Interviewer: What is the target, and where does the binder sit on it?

Designer: It is a DUF86 domain-containing protein from Thermocrinis, possibly just one domain of it. An antibody Fv sits on a mostly helical surface that mixes hydrophobic and charged side chains. The structures and binding changes all come from a computer model assessing predicted interfaces, so nothing here is measured.

Interviewer: The target sequence is MSKKRKDWRLYLLDMLECIKRIENYVEGLSYEQFLMDDKTKDAVVRNIEIIGEAARNIPKEIQTRYSHIPWAEIISTRHVIAHDYFDLDYEIIWSIIVQDIPVLKRELELILKEINNQPSFDL

The starting antibody is VH: EVKLVESGPELKKPGETVKISCKASGFTLTKFAINWVKQAPGKGLKWMGWITTRWSFRTYADDFKGRFAFSLETSASTAYLQINNLKNEDTATYFCARDERGLFSLYYWGQGTTLTVSS VL: DIVMTQAPATLSVTPGDRVSLSCRASQSIGTNLYWYQQKSHESPRLLLKYASTLESGIPSRFSGSGSGSDFTLTINSVEPEDVGMYYCQNFHDLQMTFGGGTKLEIK

Backbone model:
């Protein structure tokens, strides 16, 4: 059990923690309420960026094993949600929150369940 | 103006494959989820699933896991529904529809593609 | 997972009647319910969102009510152009579900 194997598992947990934070921040909000809440918008964007950074640290071998997860799109999210460097597209951010995030959460939980049931997982 | 234009009617035999297109205009395809809805002759609407926005996750309703595949061609602003190993029960009209800003409502619909599968 | 039950299956009315169409969810969905009209040989048309919010361009004779698991679409004074199928739809746990539909027809 090397440090490298524990390191990528920690990145999966980081992604799930960020998802849980996003879910908590937007709980009960409409899109219009989200748009008017600058603190929540900033907090969500920060956590989406951390998800992308954590995903970048997942080994290519793991990404290939779970290739139904769109790793490249997740990793590049910062470049996609910005209309330019200073102008974020909150319509696409909201769509990520309500449509993409729930699917990612489910997929990451399935990975963790598989890992816990197969202790011979080595990378 | 926002439009979804689907490919024309299809006549197929069991075991064949069909690929239905849904061409988007008036909006950026990857900013909105594209939903697919089946309507068998004389029957109600049945949600097949969606392809999500930026990350393009594919979610299929339970009855549509396996033979059905959603895809996007962003350079052509087109979404696709592919149905493999066609069965007589696949005879239906297939709609694409746009989800509005993740509000889980379908305001813009394609005109529908009629698929007939018969031996 | 959620079953949407619409009643009645067919509703035959006279123009000018006030009518109500029922939609019941098998578990609570709050107000996450949408209503659609589908005329013969047409695509569905969104009428109401969030159970009661009238979509832009939809006549004011249409209204919706309910929360939790019991929902109603009301047409205050039916017009001949309202003939068609009416579907309710929810979104829950990454799934959309349509009801079986109510056929509205003129006597």
């Amino acid at each position: 059990m090397s440090k490298k194997r524990k390191d990528w598992r920690l990145y999966l947990l980081d992604m799930l923690e960020c998802i849980k934070r996003i879910e908590n921040y937007v709980e009960g909000l409409s899109y219009e309420q989200f748009l008017m809440d600058d603190k929540t918008k900033d907090a969500v964007v920060r956590n989406i960026e951390i998800i992308g950074e954590a995903a970048r640290n997942i080994p290519k071998e793991i990404q290939t094993r779970y290739s139904h997860i769109p790793w490249a799109e997740i990793i590049s999210t910062r470049h996609v949600i910005a209309h330019d460097y200073f102008d974020l597209d909150y319509e696409i951010i909201w769509s990520i929150i309500v449509q993409d995030i729930p699917v990612l959460k489910r997929e990451l939980e399935l990975i963790l369940k598989e890992i816990n049931n197969q202790p011979s997982f080595d990378l | 103006e926002v439009k979804l234009v689907e490919s024309g009617p299809e006549l197929k035999k069991p075991g064949e494959t069909v690929k239905i297109s849904c061409k988007a205009s008036g909006f950026t395809l990857t900013k909105f989820a594209i939903n697919w809805v089946k309507q068998a002759p004389g029957k109600g609407l049945k949600w097949m699933g969606w392809i999500t926005t930026r990350w393009s996750f594919r979610t299929y309703a339970d009855d549509f896991k396996g033979r059905f595949a959603f895809s996007l061609e962003t350079s052509a602003s087109t979404a696709y529904l592919q149905i493999n190993n066609l069965k007589n029960e696949d005879t239906a009209t297939y709609f694409c529809a746009r989800d509005e800003r993740g509000l889980f409502s379908l305001y813009y619909w394609g005109q529908g593609t009629t698929l007939t599968v018969s031996s | 997972d959620i079953v949407m039950t619409q009643a009645p299956a067919t509703l035959s009315v006279t123009p000018g009647d006030r009518v109500s169409l029922s939609c019941r969810a098998s578990q609570s969905i709050g107000t996450n319910l949408y209503w659609y009209q589908q005329k013969s040989h047409e695509s569905p048309r969104l009428l109401l969102k969030y159970a009661s919010t009238l979509e832009s361009g939809i006549p004011s004779r249409f209204s919706g009510s309910g929360s939790g698991s019991d929902f109603t679409l009301t047409i205050n004074s039916v017009e001949p152009e309202d003939v068609g199928m009416y579907y309710c739809q929810n979104f829950h746990d990454l799934q959309m579900t349509f009801g079986g539909g109510t056929k509205l027809e003129i006597k």

How do we refer to residues?

Designer: Antibody residues carry HC or LC, for heavy or light chain, and are numbered sequentially along each chain. Unlabelled residues are the target's. Each variant is built on the best design so far, the reference, and compared with it.

Interviewer: We begin with asparagine in place of HC Thr52 and tyrosine in place of HC Trp55, both in CDR-H2. What do the originals touch?

Designer: HC Thr52 rests against Gln99 and hydrogen-bonds to Asp100, while HC Trp55 lies among Glu73, Ile74, Ile96, Asp100, Ile101 and Leu104. Predicted binding is far weaker, with no reliable placement for the antibody. The smaller ring may fill that largely hydrophobic patch poorly, but either swap could be responsible.

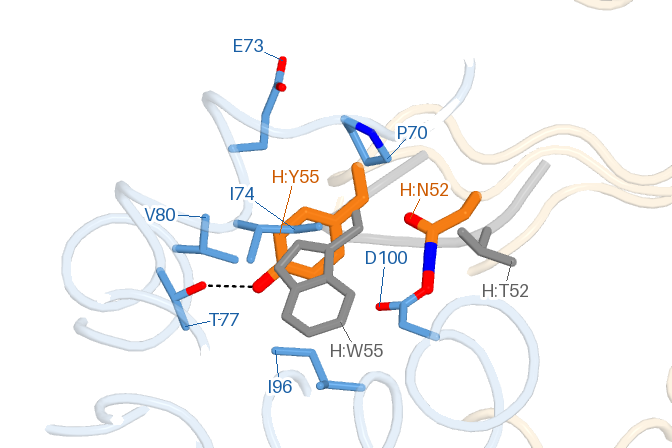
Tyrosine in place of HC Trp55 and asparagine in place of HC Thr52 near Ile74, Ile96 and Asp100, with old side chains gray, new ones orange and target residues blue. The close-ups each come from a single predicted structure, whose polar contacts are dashed; the description keeps to bonds found in a majority of the models.

Interviewer: What about glutamate in place of HC Ala33, in CDR-H1?

Designer: The alanine only grazes Gln99. The swap is predicted to destabilize the complex severely, and no trustworthy pose emerges. There may be too little room for a long, charged side chain.

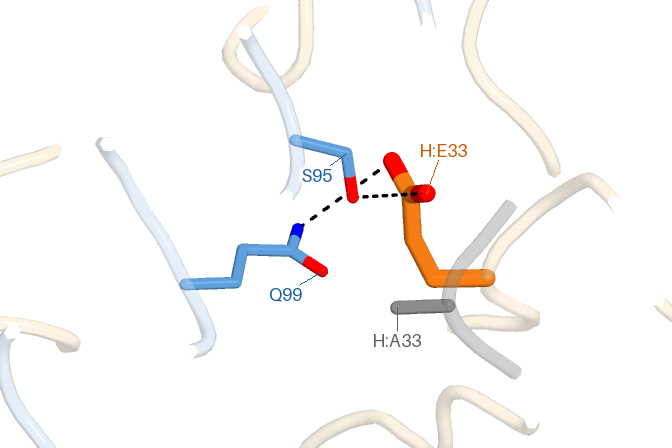
Glutamate in place of HC Ala33, with Ser95 and Gln99.

Interviewer: And asparagine in place of HC Thr30, in the same loop?

Designer: The threonine has no lasting contact with the target. This variant is predicted to bind more tightly and becomes the reference. The asparagine brushes Ile92, while HC Arg54 loses Val80. So light a contact hardly explains the gain.

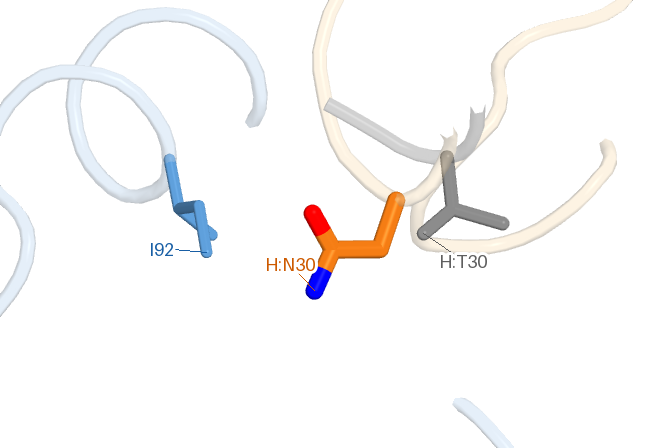
Asparagine in place of HC Thr30, with Ile92.

Interviewer: Next come methionine in place of HC Asn30 and arginine in place of HC Trp55.

Designer: The asparagine has that touch on Ile92, and the tryptophan, still in its patch, now also hydrogen-bonds to Thr77. The variant is a much poorer predicted binder, and its position is uncertain. Putting a charge among isoleucines and a leucine is probably costly, though the methionine may contribute.

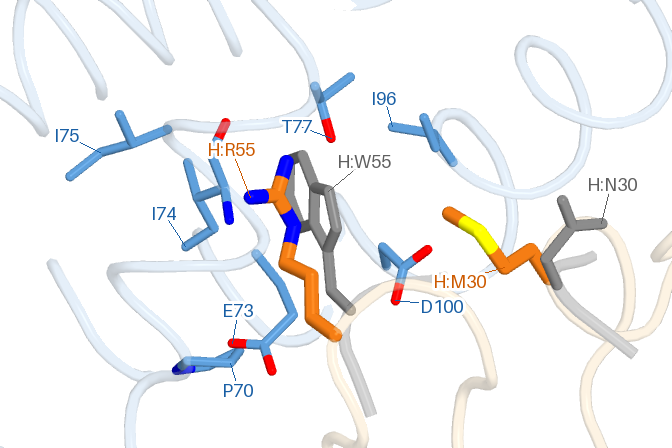
Arginine in place of HC Trp55 and methionine in place of HC Asn30, laid onto the earlier pose near Ile74, Thr77 and Ile96.

Interviewer: How does isoleucine do in place of HC Phe32?

Designer: This CDR-H1 ring leans on Glu91 and Ser95. Predicted binding becomes far weaker. Isoleucine only skims Ser95 and Gln99. HC Trp50 and HC Asp99 lose their hold on Gln99, although HC Gly102 and HC Leu103 reach it. A branched side chain apparently cannot supply the ring's broad, flat surface.

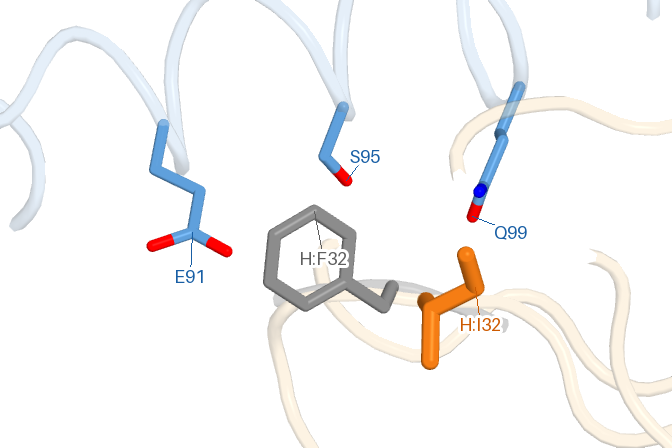
Isoleucine in place of HC Phe32, with Glu91, Ser95 and Gln99.

Interviewer: What happens with lysine in place of HC Phe57, in CDR-H2?

Designer: The phenylalanine covers Ile69, Pro70, Val103 and Leu104. The variant is predicted to bind much more weakly. Lysine keeps Pro70 and forms a salt bridge with Glu73, but gives up the other hydrophobic partners. HC Thr52 loses its bond to Asp100, and HC Arg54 shifts off Ile92 and Ile96. An ion pair seems a poor trade for that nonpolar packing.

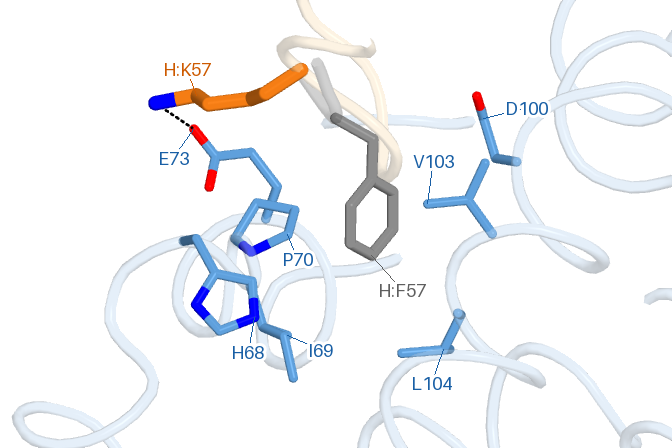
Lysine in place of HC Phe57, with Pro70, Glu73, Val103 and Leu104.

Interviewer: Now take valine in place of HC Arg54, with leucine in place of HC Phe57.

Designer: The arginine hydrogen-bonds to Thr77 and lies across Ile92 and Ile96, and the phenylalanine sits as before. The pair is predicted to stabilize the complex, so both swaps enter the reference. Valine keeps both isoleucines, leucine meets Pro70, Asp100, Val103 and Leu104, and HC Trp50 gains Val103. Compact hydrophobic groups plausibly suit these surfaces, but neither swap can be credited alone.

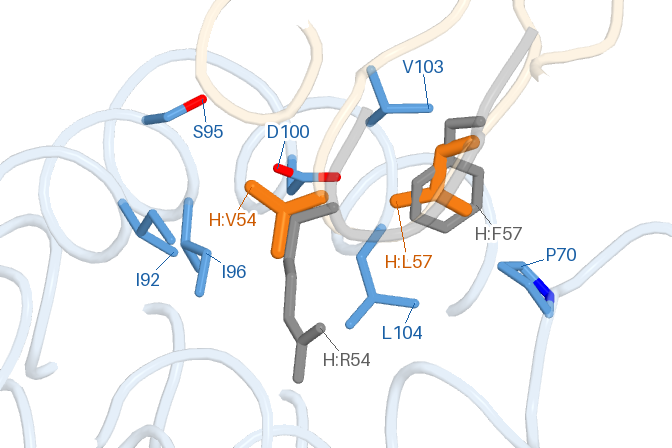
Valine in place of HC Arg54 and leucine in place of HC Phe57, with Pro70, Ile92, Ile96, Val103 and Leu104.

Interviewer: What of tyrosine in place of HC Leu103 and phenylalanine in place of LC Leu94?

Designer: HC Leu103, in CDR-H3, makes no consistent contact. LC Leu94, in CDR-L3, nestles against Pro102, Val103 and Arg106. The result is a poorer predicted binder. The tyrosine finds no partner and the phenylalanine keeps the same ones, so the contacts leave the decline unexplained.

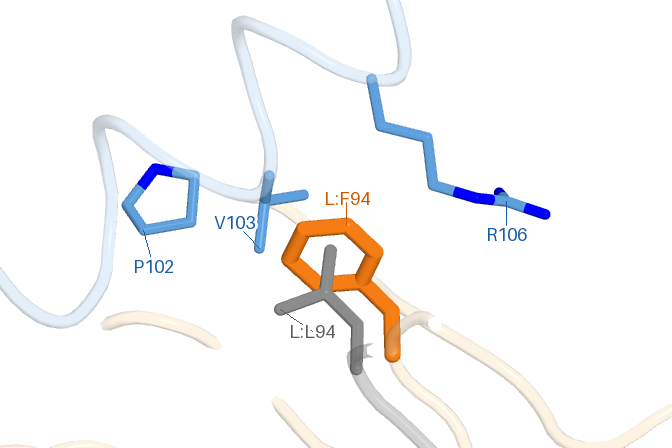
Phenylalanine in place of LC Leu94, with Pro102, Val103 and Arg106.

Interviewer: And aspartate in place of HC Trp55, by itself?

Designer: The tryptophan spans its patch from Ile74 to Leu104, hydrogen-bonding to Thr77 and, through a backbone contact, to Asp100. This is predicted to destabilize the complex greatly, leaving no dependable pose. Aspartate likely leaves the hydrophobic surface uncovered while bringing negative charge near Glu73 and Asp100.

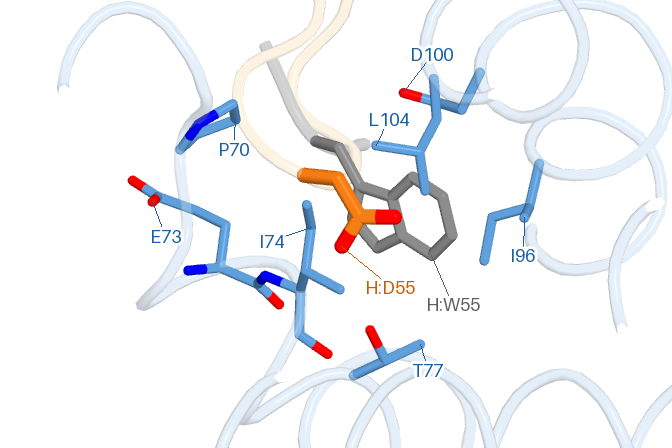
Aspartate in place of HC Trp55, laid onto the earlier pose near Glu73, Ile74, Ile96 and Asp100.

Interviewer: How about isoleucine in place of LC Asp93?

Designer: That CDR-L3 aspartate forms a salt bridge with Arg106. Predicted binding is about the same, and the reference stands. Isoleucine makes no regular contact, while HC Arg101 picks up Glu91. The bridge may be worth little, as is common for ion pairs exposed to water.

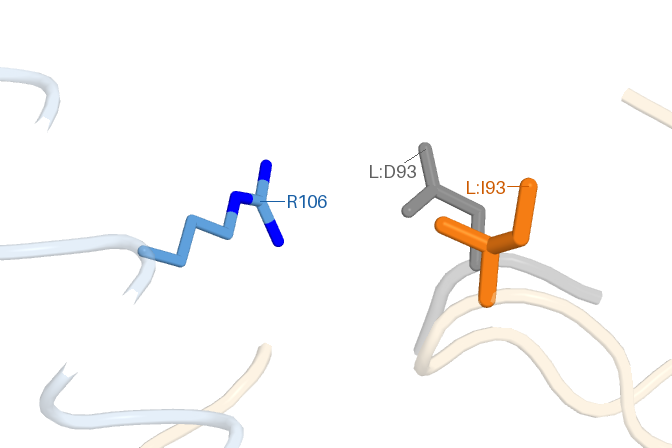
Isoleucine in place of LC Asp93, with Arg106.

Interviewer: Suppose it is tyrosine in place of LC Asp93, with histidine in place of HC Asn30.

Designer: Those originals provide the Arg106 bridge and the light touch on Ile92. The variant is predicted to bind more weakly. Tyrosine grazes Arg106 and Glu109, histidine grazes Val80, and HC Thr59 gains a hydrogen bond to Arg106. Since isoleucine drops the bridge harmlessly, I suspect the fit of one or both rings.

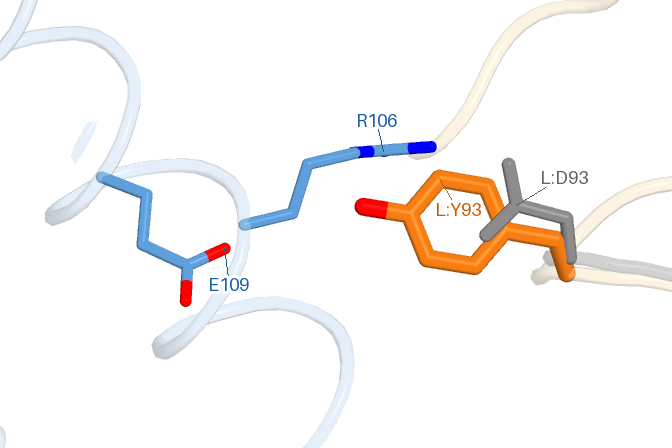
Tyrosine in place of LC Asp93, with Arg106 and Glu109.

Interviewer: What does leucine do in place of HC Thr52?

Designer: The threonine fits against Gln99 and Asp100, hydrogen-bonding to the latter. Predicted binding is much weaker. Leucine touches both and reaches Val103, but the hydrogen bond is gone and HC Trp50 loses Gln99. The small hydroxyl-bearing side chain probably matters more than added hydrophobic contact.

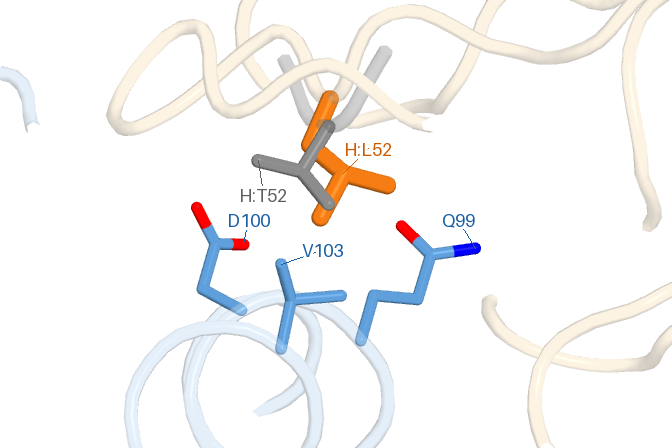
Leucine in place of HC Thr52, with Gln99, Asp100 and Val103.

Interviewer: And proline in place of HC Glu100, in CDR-H3?

Designer: The glutamate has no persistent target contact. This variant is a better predicted binder and takes over as the reference. Proline makes no contact either, but HC Asn30 settles onto Ile92, and HC Phe32 gains Trp94 and a backbone hydrogen bond to Ser95. HC Lys31 loses its backbone bond to Ser95, and HC Arg101 leaves Tyr31. Proline may stiffen the loop, and removing a negative charge may help against an acidic site.

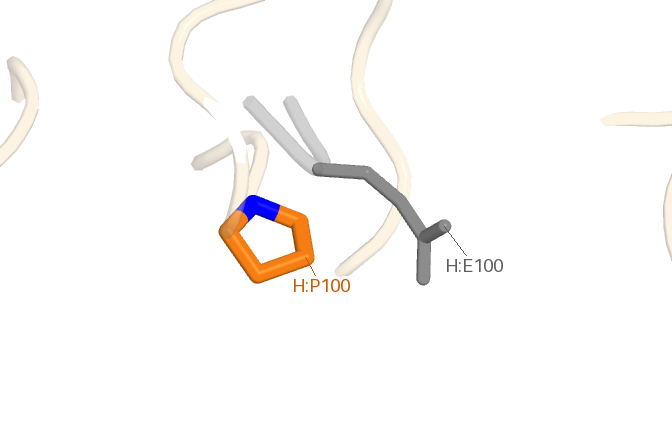
Proline in place of HC Glu100, with no target residue close enough to draw.

Interviewer: Then there is alanine in place of HC Ser105, in the same loop.

Designer: The serine does not engage the target. Predicted binding is essentially unchanged, so the swap is not kept. Alanine also stays clear, which suggests the hydroxyl matters little.

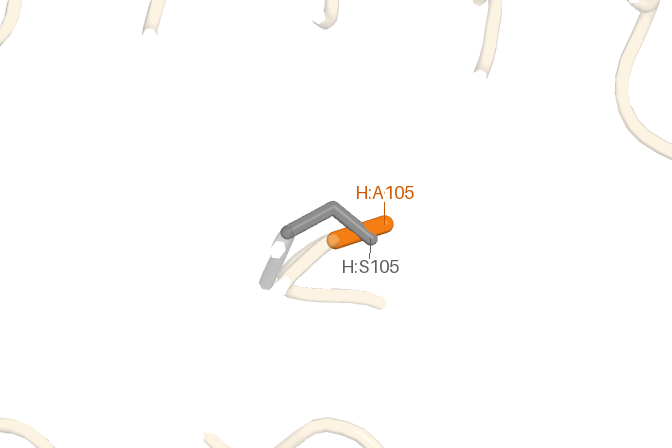
Alanine in place of HC Ser105, with no target residue close enough to draw.

Interviewer: What about aspartate in place of LC Asn32, in CDR-L1?

Designer: This asparagine also lacks a stable contact. The variant is predicted to bind far more weakly. Aspartate gains no partner, yet HC Asn30 loses Ile92, the Ser95 backbone bond passes from HC Phe32 back to HC Lys31, and LC Asp93 loses a backbone bond to Arg106. The new charge may disturb the loops indirectly, though the contacts don't show how.

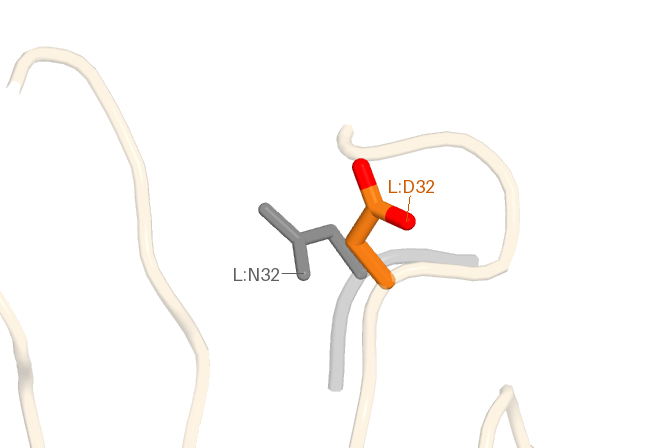
Aspartate in place of LC Asn32, with no target residue close enough to draw.

Interviewer: Consider phenylalanine in place of HC Lys31 and glutamine in place of HC Trp50.

Designer: The lysine forms salt bridges with Asp89 and Glu91 and lies against Ile92, while the tryptophan presses on Gln99 and Val103. Predicted binding holds roughly level, and the reference stays. Phenylalanine skims Ser95 and Gln99, and glutamine skims Val103. HC Asn30 and HC Phe32 lose contacts, but new ones to Gln99 from HC Thr53 and HC Leu103 may compensate.

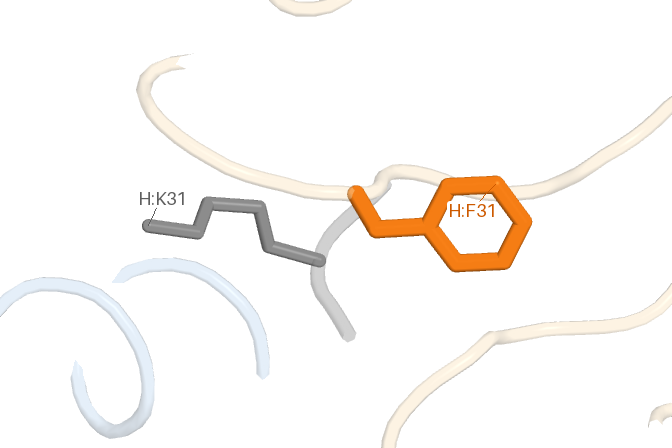
Phenylalanine in place of HC Lys31, with the old binder laid onto the new pose and no target residue close enough to draw.

Interviewer: And aspartate in place of HC Thr52?

Designer: The threonine still sits against Gln99 and bonds to Asp100. The variant is a far poorer predicted binder, with no convincing placement. A carboxylate facing Asp100 would probably turn a hydrogen bond into repulsion.

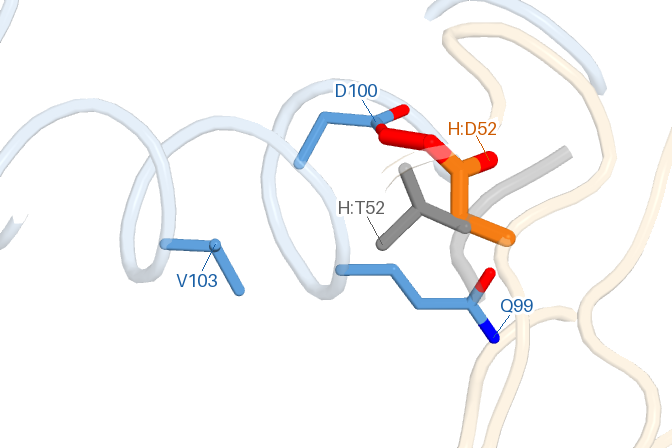
Aspartate in place of HC Thr52, with Gln99, Asp100 and Val103.

Interviewer: Which design comes out best overall?

Designer: The one carrying HC Asn30, HC Val54, HC Leu57 and HC Pro100. Its predicted binding is far stronger than the starting antibody's, and its interface is modelled with confidence.

Its sequence is VH: EVKLVESGPELKKPGETVKISCKASGFTLNKFAINWVKQAPGKGLKWMGWITTVWSLRTYADDFKGRFAFSLETSASTAYLQINNLKNEDTATYFCARDPRGLFSLYYWGQGTTLTVSS VL: DIVMTQAPATLSVTPGDRVSLSCRASQSIGTNLYWYQQKSHESPRLLLKYASTLESGIPSRFSGSGSGSDFTLTINSVEPEDVGMYYCQNFHDLQMTFGGGTKLEIK

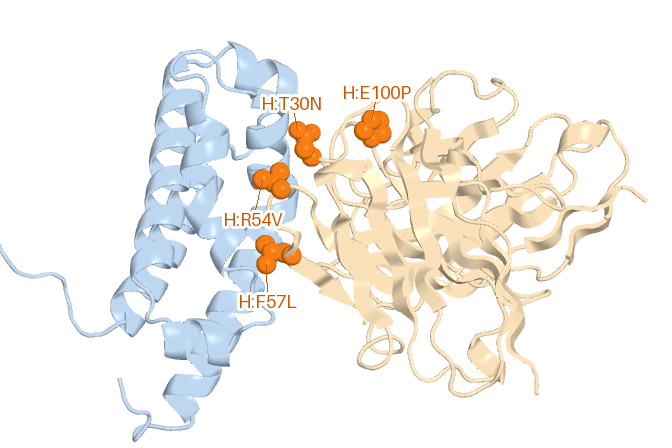
The whole final complex, with the target pale blue, the binder pale orange and side chains that differ from the start as orange spheres.

Interviewer: So what does this target want from a binder?

Designer: The predictions favor a hydrophobic CDR-H2 with a well-placed polar contact. That means HC Trp55 over Ile74, Ile96, Ile101 and Leu104, and the small HC Thr52 hydrogen-bonding to Asp100. HC Val54 and HC Leu57, favored as a pair, cover Ile92, Ile96, Pro70 and Val103.

Around that core, they favor the aromatic HC Phe32 against Trp94 and Ser95, the small HC Ala33 by Gln99, HC Asn30 at Ile92 and HC Pro100 just off the interface. LC Leu94 supplies nonpolar packing on Pro102 and Val103. The salt bridges from LC Asp93 and HC Lys31 look negotiable, the latter only on the evidence of a paired swap.

Avoid charges on the hydrophobic patches, bulk in place of HC Thr52, and new acidic residues at HC 33, HC 52, HC 55 or LC 32, even though that last position makes no steady contact with the target.